The binder covers a largely nonpolar surface on the plug protein gp18 from the baseplate of cyanophage Pam3. This surface is formed by a helix near the start of the target chain, neighbouring strands and loops, and a short helix near the end, with polar and charged side chains around its edge.

Target sequence: MSVESEAQAFKELMSKLPTGYVKFIPFSARNAVSFEFNGVTVLLSALRYNEYSNCYMFDMSWSSTDIIYGIPIRAGIDILKQYKTPLPNMYASNRTFPSQEVLSWREMNLFLIDVSVLENVQS

The starting design is a minibinder of 89 residues in three helices: SNAKLNELVREIIRSVKEILRIIEETADENPDFALSAISALIIIIEEPAEVVRRRGGSEEVYREAEDLIREMERVFARIARKRARRRAQ

Binder helix 1 runs along target L13, K16, L17 and P18. Helix 2 crosses target F10, Y21, Y91 and F111, while helix 3 reaches target F97. Nothing here was measured: every structure and every effect on binding comes from a computational prediction. Mutations always refer to the binder, and a design is carried forward only when it improves on the best design so far.

The F76T design is compared with the starting design, and its predicted binding is about the same. In helix 3, threonine rests against target F97 as the phenylalanine did. An aromatic ring appears unnecessary for this contact, and F76 stays.

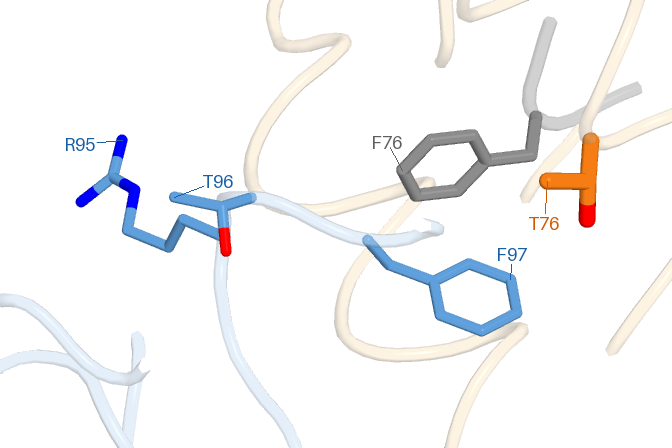
F76T near target R95, T96 and F97, with the old side chain in gray, the new one in orange and target residues in blue. Here and below, any dashes link polar atoms that lie close in one sampled model; the text counts only contacts that most of the models share.

If the binder takes on I12E and I43F, the complex is expected to form far less readily. In helix 1, E12 keeps the isoleucine's contacts with target P18 and Y21 and adds a hydrogen bond to Y21. In helix 2, F43 meets target G76, Y91 and F111, as I43 did. A partly buried charge or a crowded ring could be costly, but the pair does not reveal which matters. Both isoleucines stay.

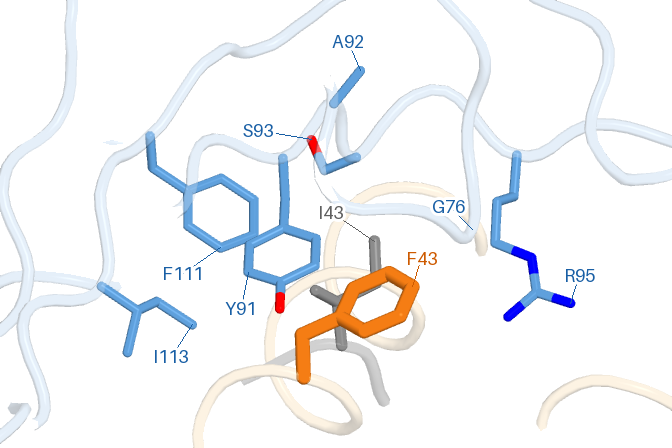
I43F among target G76, Y91, A92, S93, R95, F111 and I113.

I44F against the best design so far: much weaker predicted binding. I44, in the middle of helix 2, nestles among target L17, Y21, V22 and F111, and its backbone hydrogen-bonds to Y21. Phenylalanine reaches target L13 and M14 but loses both kinds of contact with Y21. It is just as nonpolar, so the likely problem is that a broad, rigid ring fits this hollow poorly.

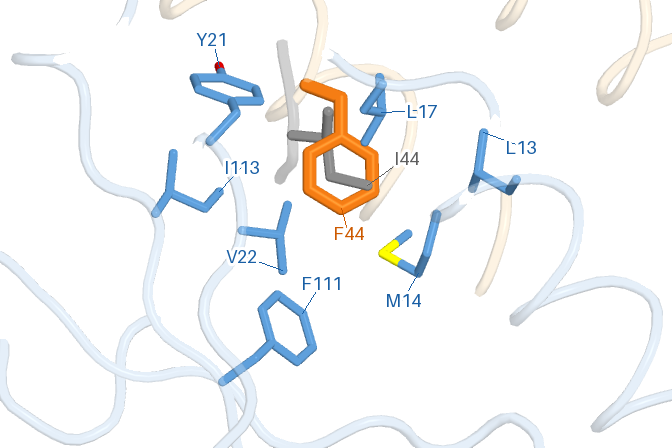
I44F among target L13, M14, L17, Y21, V22, F111 and I113.

With V16I and E46R, the modelled complex strengthens. Binder position 16, in helix 1, only grazes target L17 with either side chain. In helix 2, E46 had no lasting contact, and R46 just brushes target G76 and F97. Such faint contacts do not explain the gain. Both mutations are carried forward in the new best design.

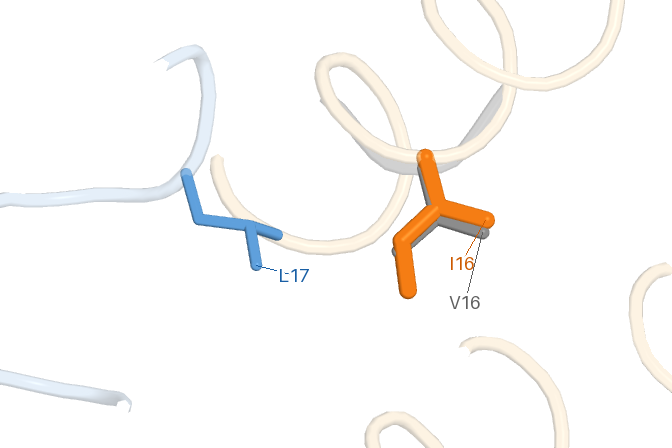
V16I beside target L17.

Computationally, the binder carrying S39A and R55L binds comparably to the best design so far. In helix 2, S39 lay against target S93 and hydrogen-bonded to N94, whereas alanine, which has no hydroxyl, touches target F97. Further along, position 55 trades a contact with target Q122 for one with E119. The serine's hydrogen bonds seem dispensable in this combination, and neither mutation is kept.

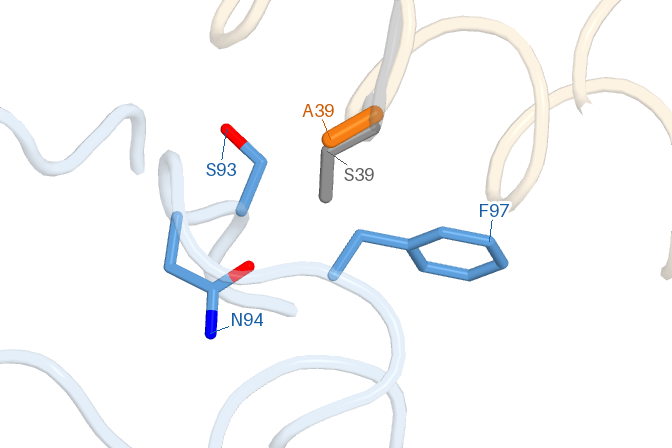
S39A near target S93, N94 and F97.

The design with L5F and I23V is judged equivalent in predicted binding. Both positions lie in helix 1. F5 settles on target L118, which leucine only skimmed, while the shorter V23 draws back from target L13. The two changes may offset each other, or both may matter little. The best design is unchanged.

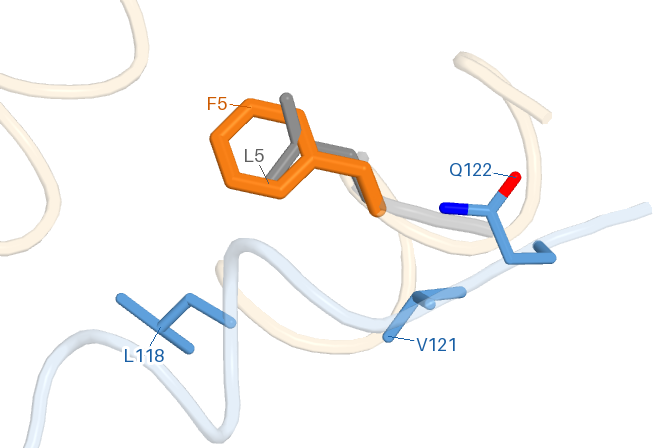
L5F near target L118, V121 and Q122.

If the binder receives D32F and I44R, the complex is predicted to form much less readily. At the start of helix 2, F32 still touches target R95 but cannot keep the aspartate's salt bridge. R44 retains the backbone hydrogen bond to target Y21, yet no longer packs against Y21 or F111. Placing a charge in this nonpolar hollow is a plausible cause, in keeping with the sensitivity seen for I44F, though D32F could contribute. Both are dropped.

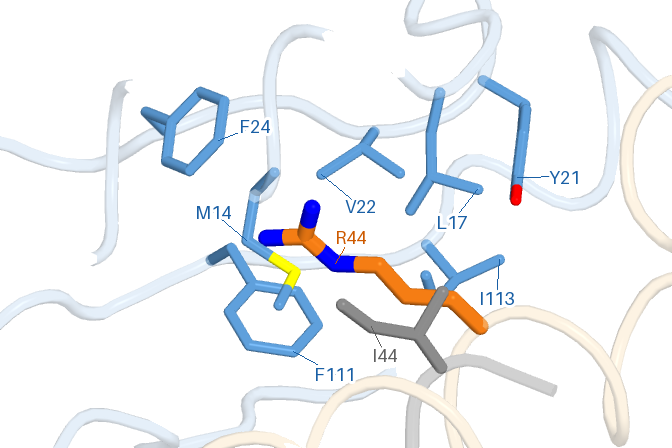
I44R among target M14, L17, Y21, V22, F24, F111 and I113.

K4R against the best design so far: equivalent predicted binding. Near the start of helix 1, lysine leaned on target V121, and arginine finds no lasting partner. This peripheral contact seems to contribute little, and K4 stays.

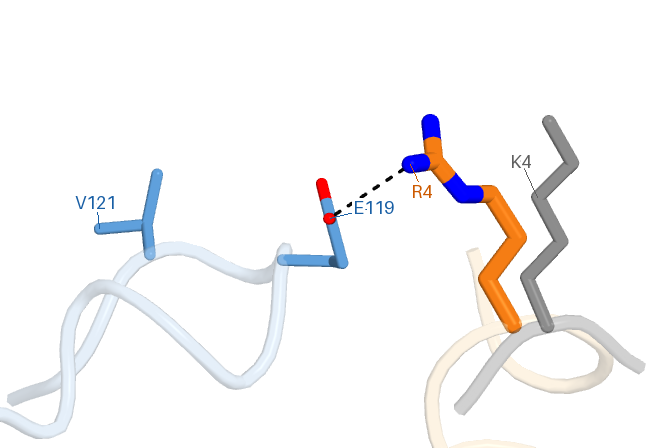
K4R near target E119 and V121.

With I19Y and E47L, the modelled complex holds as before. In helix 1, I19 touched target L13, M14, K16 and L17, while tyrosine keeps L13 and turns toward A9 and F10. In helix 2, L47 replaces the glutamate's hydrogen bond to target Y91 with nonpolar packing and stays against I113 and V115. The new contacts may roughly repay those lost, and neither mutation is kept.

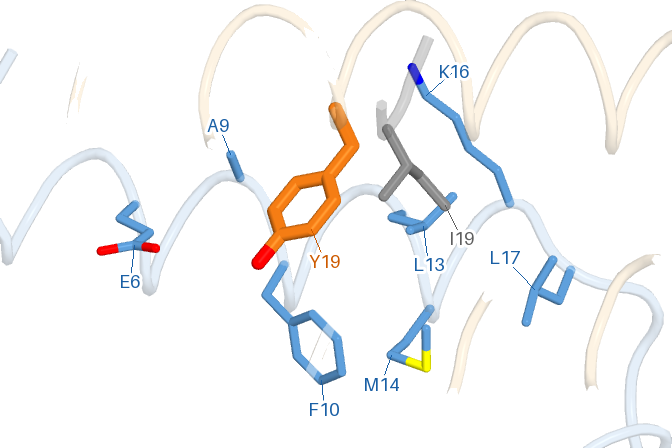
I19Y near target E6, A9, F10, L13, M14, K16 and L17.

Computationally, the binder carrying E11R and P48L binds more favorably than the best design so far. Both positions actually lose contact: R11 in helix 1 leaves target P18, and L48 in helix 2 only skims target Y21 and L118, where proline rested. Elsewhere, binder R46 settles on target F97 and binder R55 forms a salt bridge with target E119. Proline lacks the backbone NH that a helix normally uses for hydrogen bonding, so removing it may let helix 2 sit better, although E11R could also be responsible. Both are carried forward.

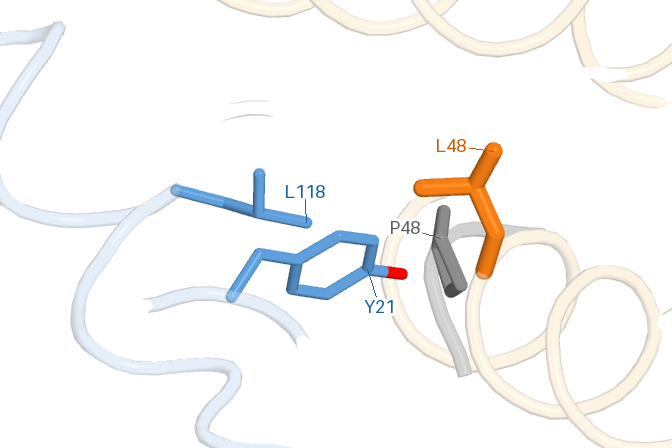
P48L beside target Y21 and L118.

The design with L8F and I23K is judged far worse in predicted binding. In helix 1, F8 keeps target V121 but shifts from L118 to P18. K23 gives up the isoleucine's contact with target L13 and forms a salt bridge with target E6. Binder S15 also loses its hydrogen bond to the backbone of target K16. Either the ring or the charge may unseat the helix, and the new salt bridge does not rescue the design. Neither is kept.

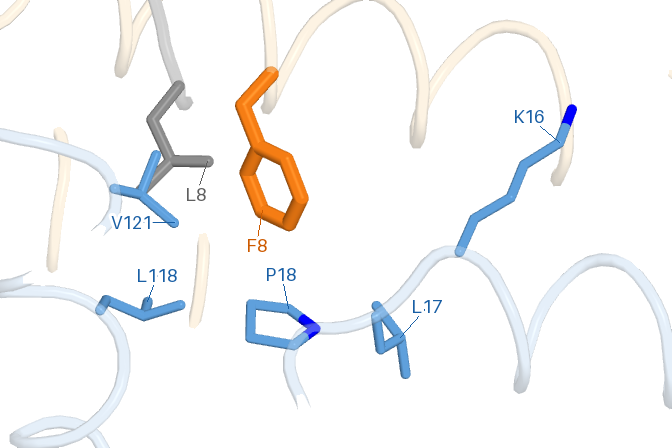
L8F near target K16, L17, P18, L118 and V121.

If the binder takes on L35D and R54L, both in helix 2, the complex is expected to form about as readily. L35 lay along target R95, whereas aspartate only grazes N94 and R95 and forms no salt bridge. Position 54 has no lasting contact before or after. An opposite charge nearby is apparently no guarantee of a gain, and the best design stands.

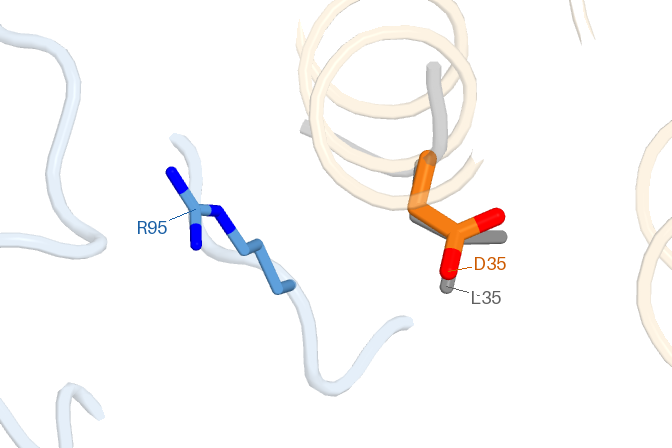
L35D beside target R95.

L48A against the best design so far: stronger predicted binding. Leucine made only glancing contact with target Y21 and L118, while the backbone of A48 hydrogen-bonds to Y21. Binder L5 and I12 also come to rest on target L118, although the salt bridge from binder R55 to target E119 is lost. Alanine is small and favors a helix, so it may allow a closer approach than leucine without the backbone constraints of proline. A48 is carried forward.

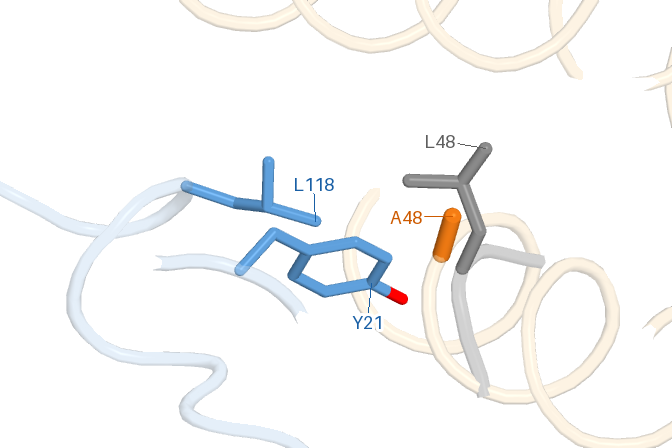
L48A beside target Y21 and L118.

With I16L and D32Y, the modelled complex is about as stable as before. Binder L16 makes fuller contact with target L17, while Y32 lies against target R95 without the aspartate's salt bridge. This tolerance for a ring at position 32 adds to the suspicion that I44R drove the earlier loss alongside D32F. Neither mutation is kept.

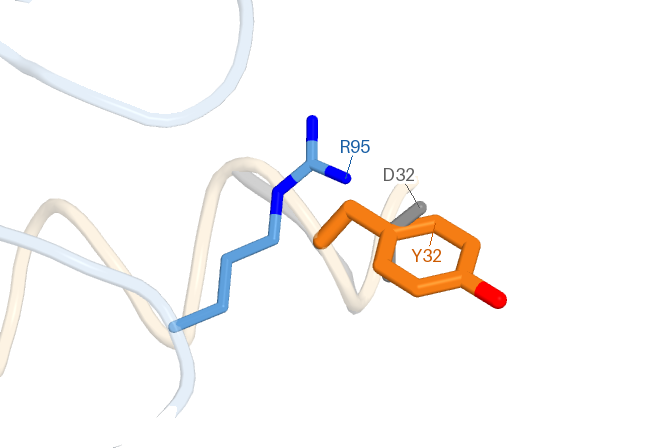
D32Y beside target R95.

Computationally, the binder carrying R11E and F33M binds less favorably than the best design so far. R11 now touches target P18, and glutamate does the same. In helix 2, methionine keeps the ring's contacts with target E6, F10 and L13 and gains a backbone hydrogen bond to E6, but loses A9. A flexible chain may cover this patch less well than a ring. However, R11E also undoes part of an earlier improvement, so the cause remains open. Both are dropped.

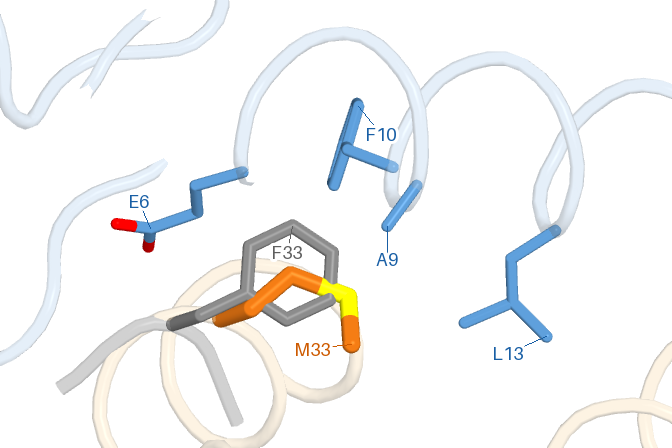
F33M near target E6, A9, F10 and L13.

The design with V51L and R54M is judged worse in predicted binding. Toward the end of helix 2, V51 sat against target V115 and L118, while the longer leucine leaves V115 for E119. R54 now has a salt bridge with target E119, which methionine cannot make. Either the poorer nonpolar fit or the lost charge pair could be responsible, and the best design stands.

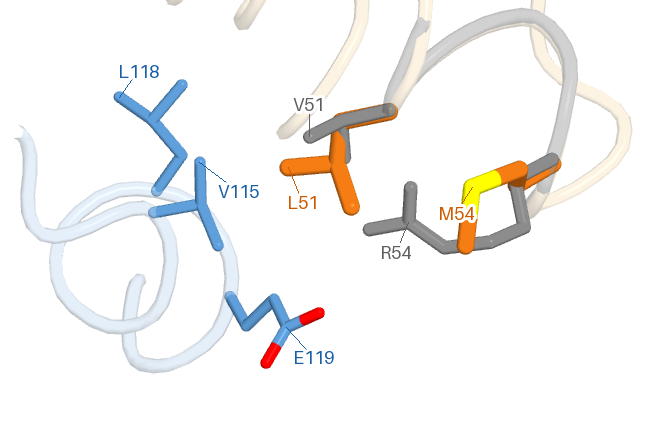
V51L and R54M near target V115, L118 and E119.

If the binder takes on R54N alone, the complex is expected to form just as readily. Asparagine loses the salt bridge with target E119, but neighbouring binder R55 takes it over. R54 is kept, yet it seems replaceable, which points toward V51L as the likelier cause of the previous loss.

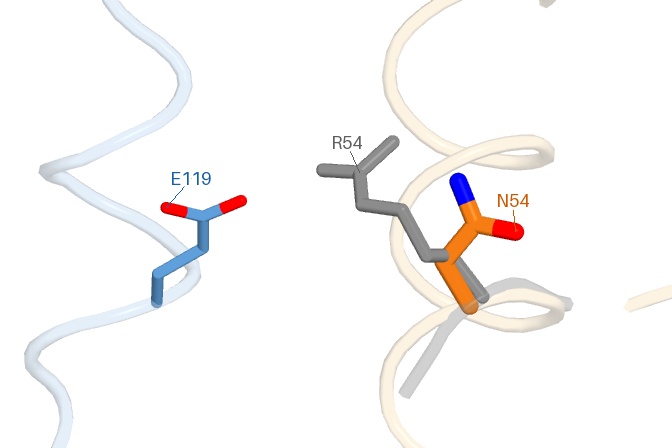
R54N near target E119.

I22V with F33W against the best design so far: equivalent predicted binding. In helix 1, the shorter V22 keeps target L13 but loses K16. W33 covers target E6, A9 and L13 and hydrogen-bonds to the backbone of E6, while giving up F10. A larger aromatic side chain seems acceptable in this combination, but neither mutation is kept.

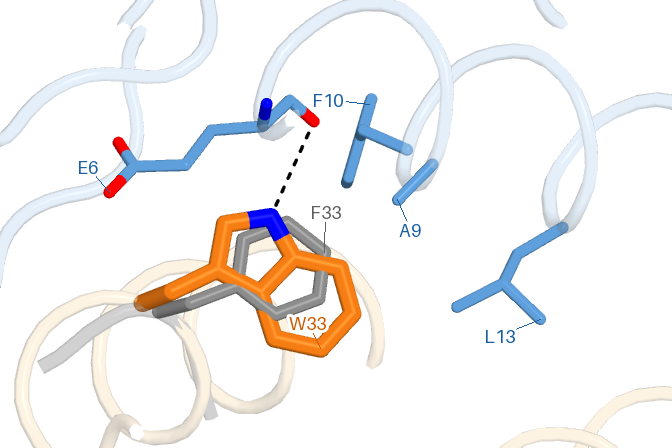
F33W near target E6, A9, F10 and L13.

The best design overall is the one completed by L48A, which differs from the start by E11R, V16I, E46R and P48A. It is predicted to bind far better than the starting design, and its modelled interface is a confident one.

Final sequence: SNAKLNELVRRIIRSIKEILRIIEETADENPDFALSAISALIIIIREAAEVVRRRGGSEEVYREAEDLIREMERVFARIARKRARRRAQ

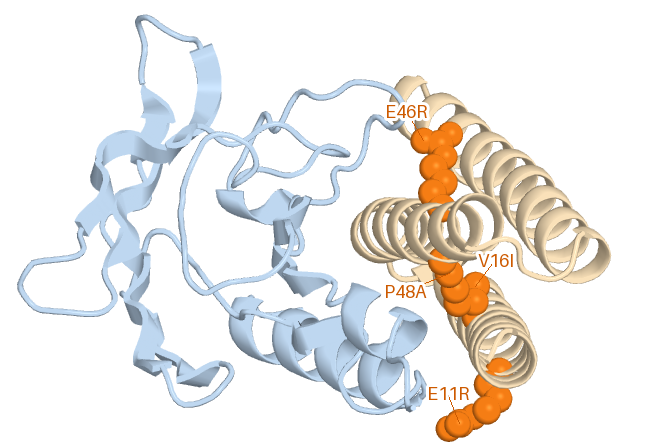
The final complex, with the target in pale blue, the binder in pale orange and side chains that differ from the start as orange spheres.

The predictions favor a binder whose second helix sits closely on the target's nonpolar surface. The clearest preferences are for a compact, branched isoleucine at binder position 44, among target L17, Y21, V22 and F111, and for a small alanine at 48, beside target Y21. Evidence from paired mutations also supports an aromatic ring at 33 over target L13 and its neighbours, valine at 51 against target V115 and L118, and isoleucine at 43 against target Y91 and F111. Along helix 1, it supports aliphatic side chains at 8, 12 and 23, facing target L118, Y21 and L13 respectively. R11, I16 and R46 are worth keeping, though their separate contributions are unknown.

The edge is more forgiving in these predictions, with substitutions tolerated at binder positions 4, 32, 54 and 76, and individual salt bridges to target R95 and E119 appearing optional. The main thing to avoid is a bulky ring or a charge at 44. The same caution applies, less certainly, to rings at 8 and 43 and charges at 12 and 23, even when the charged side chain offers a new hydrogen bond or salt bridge.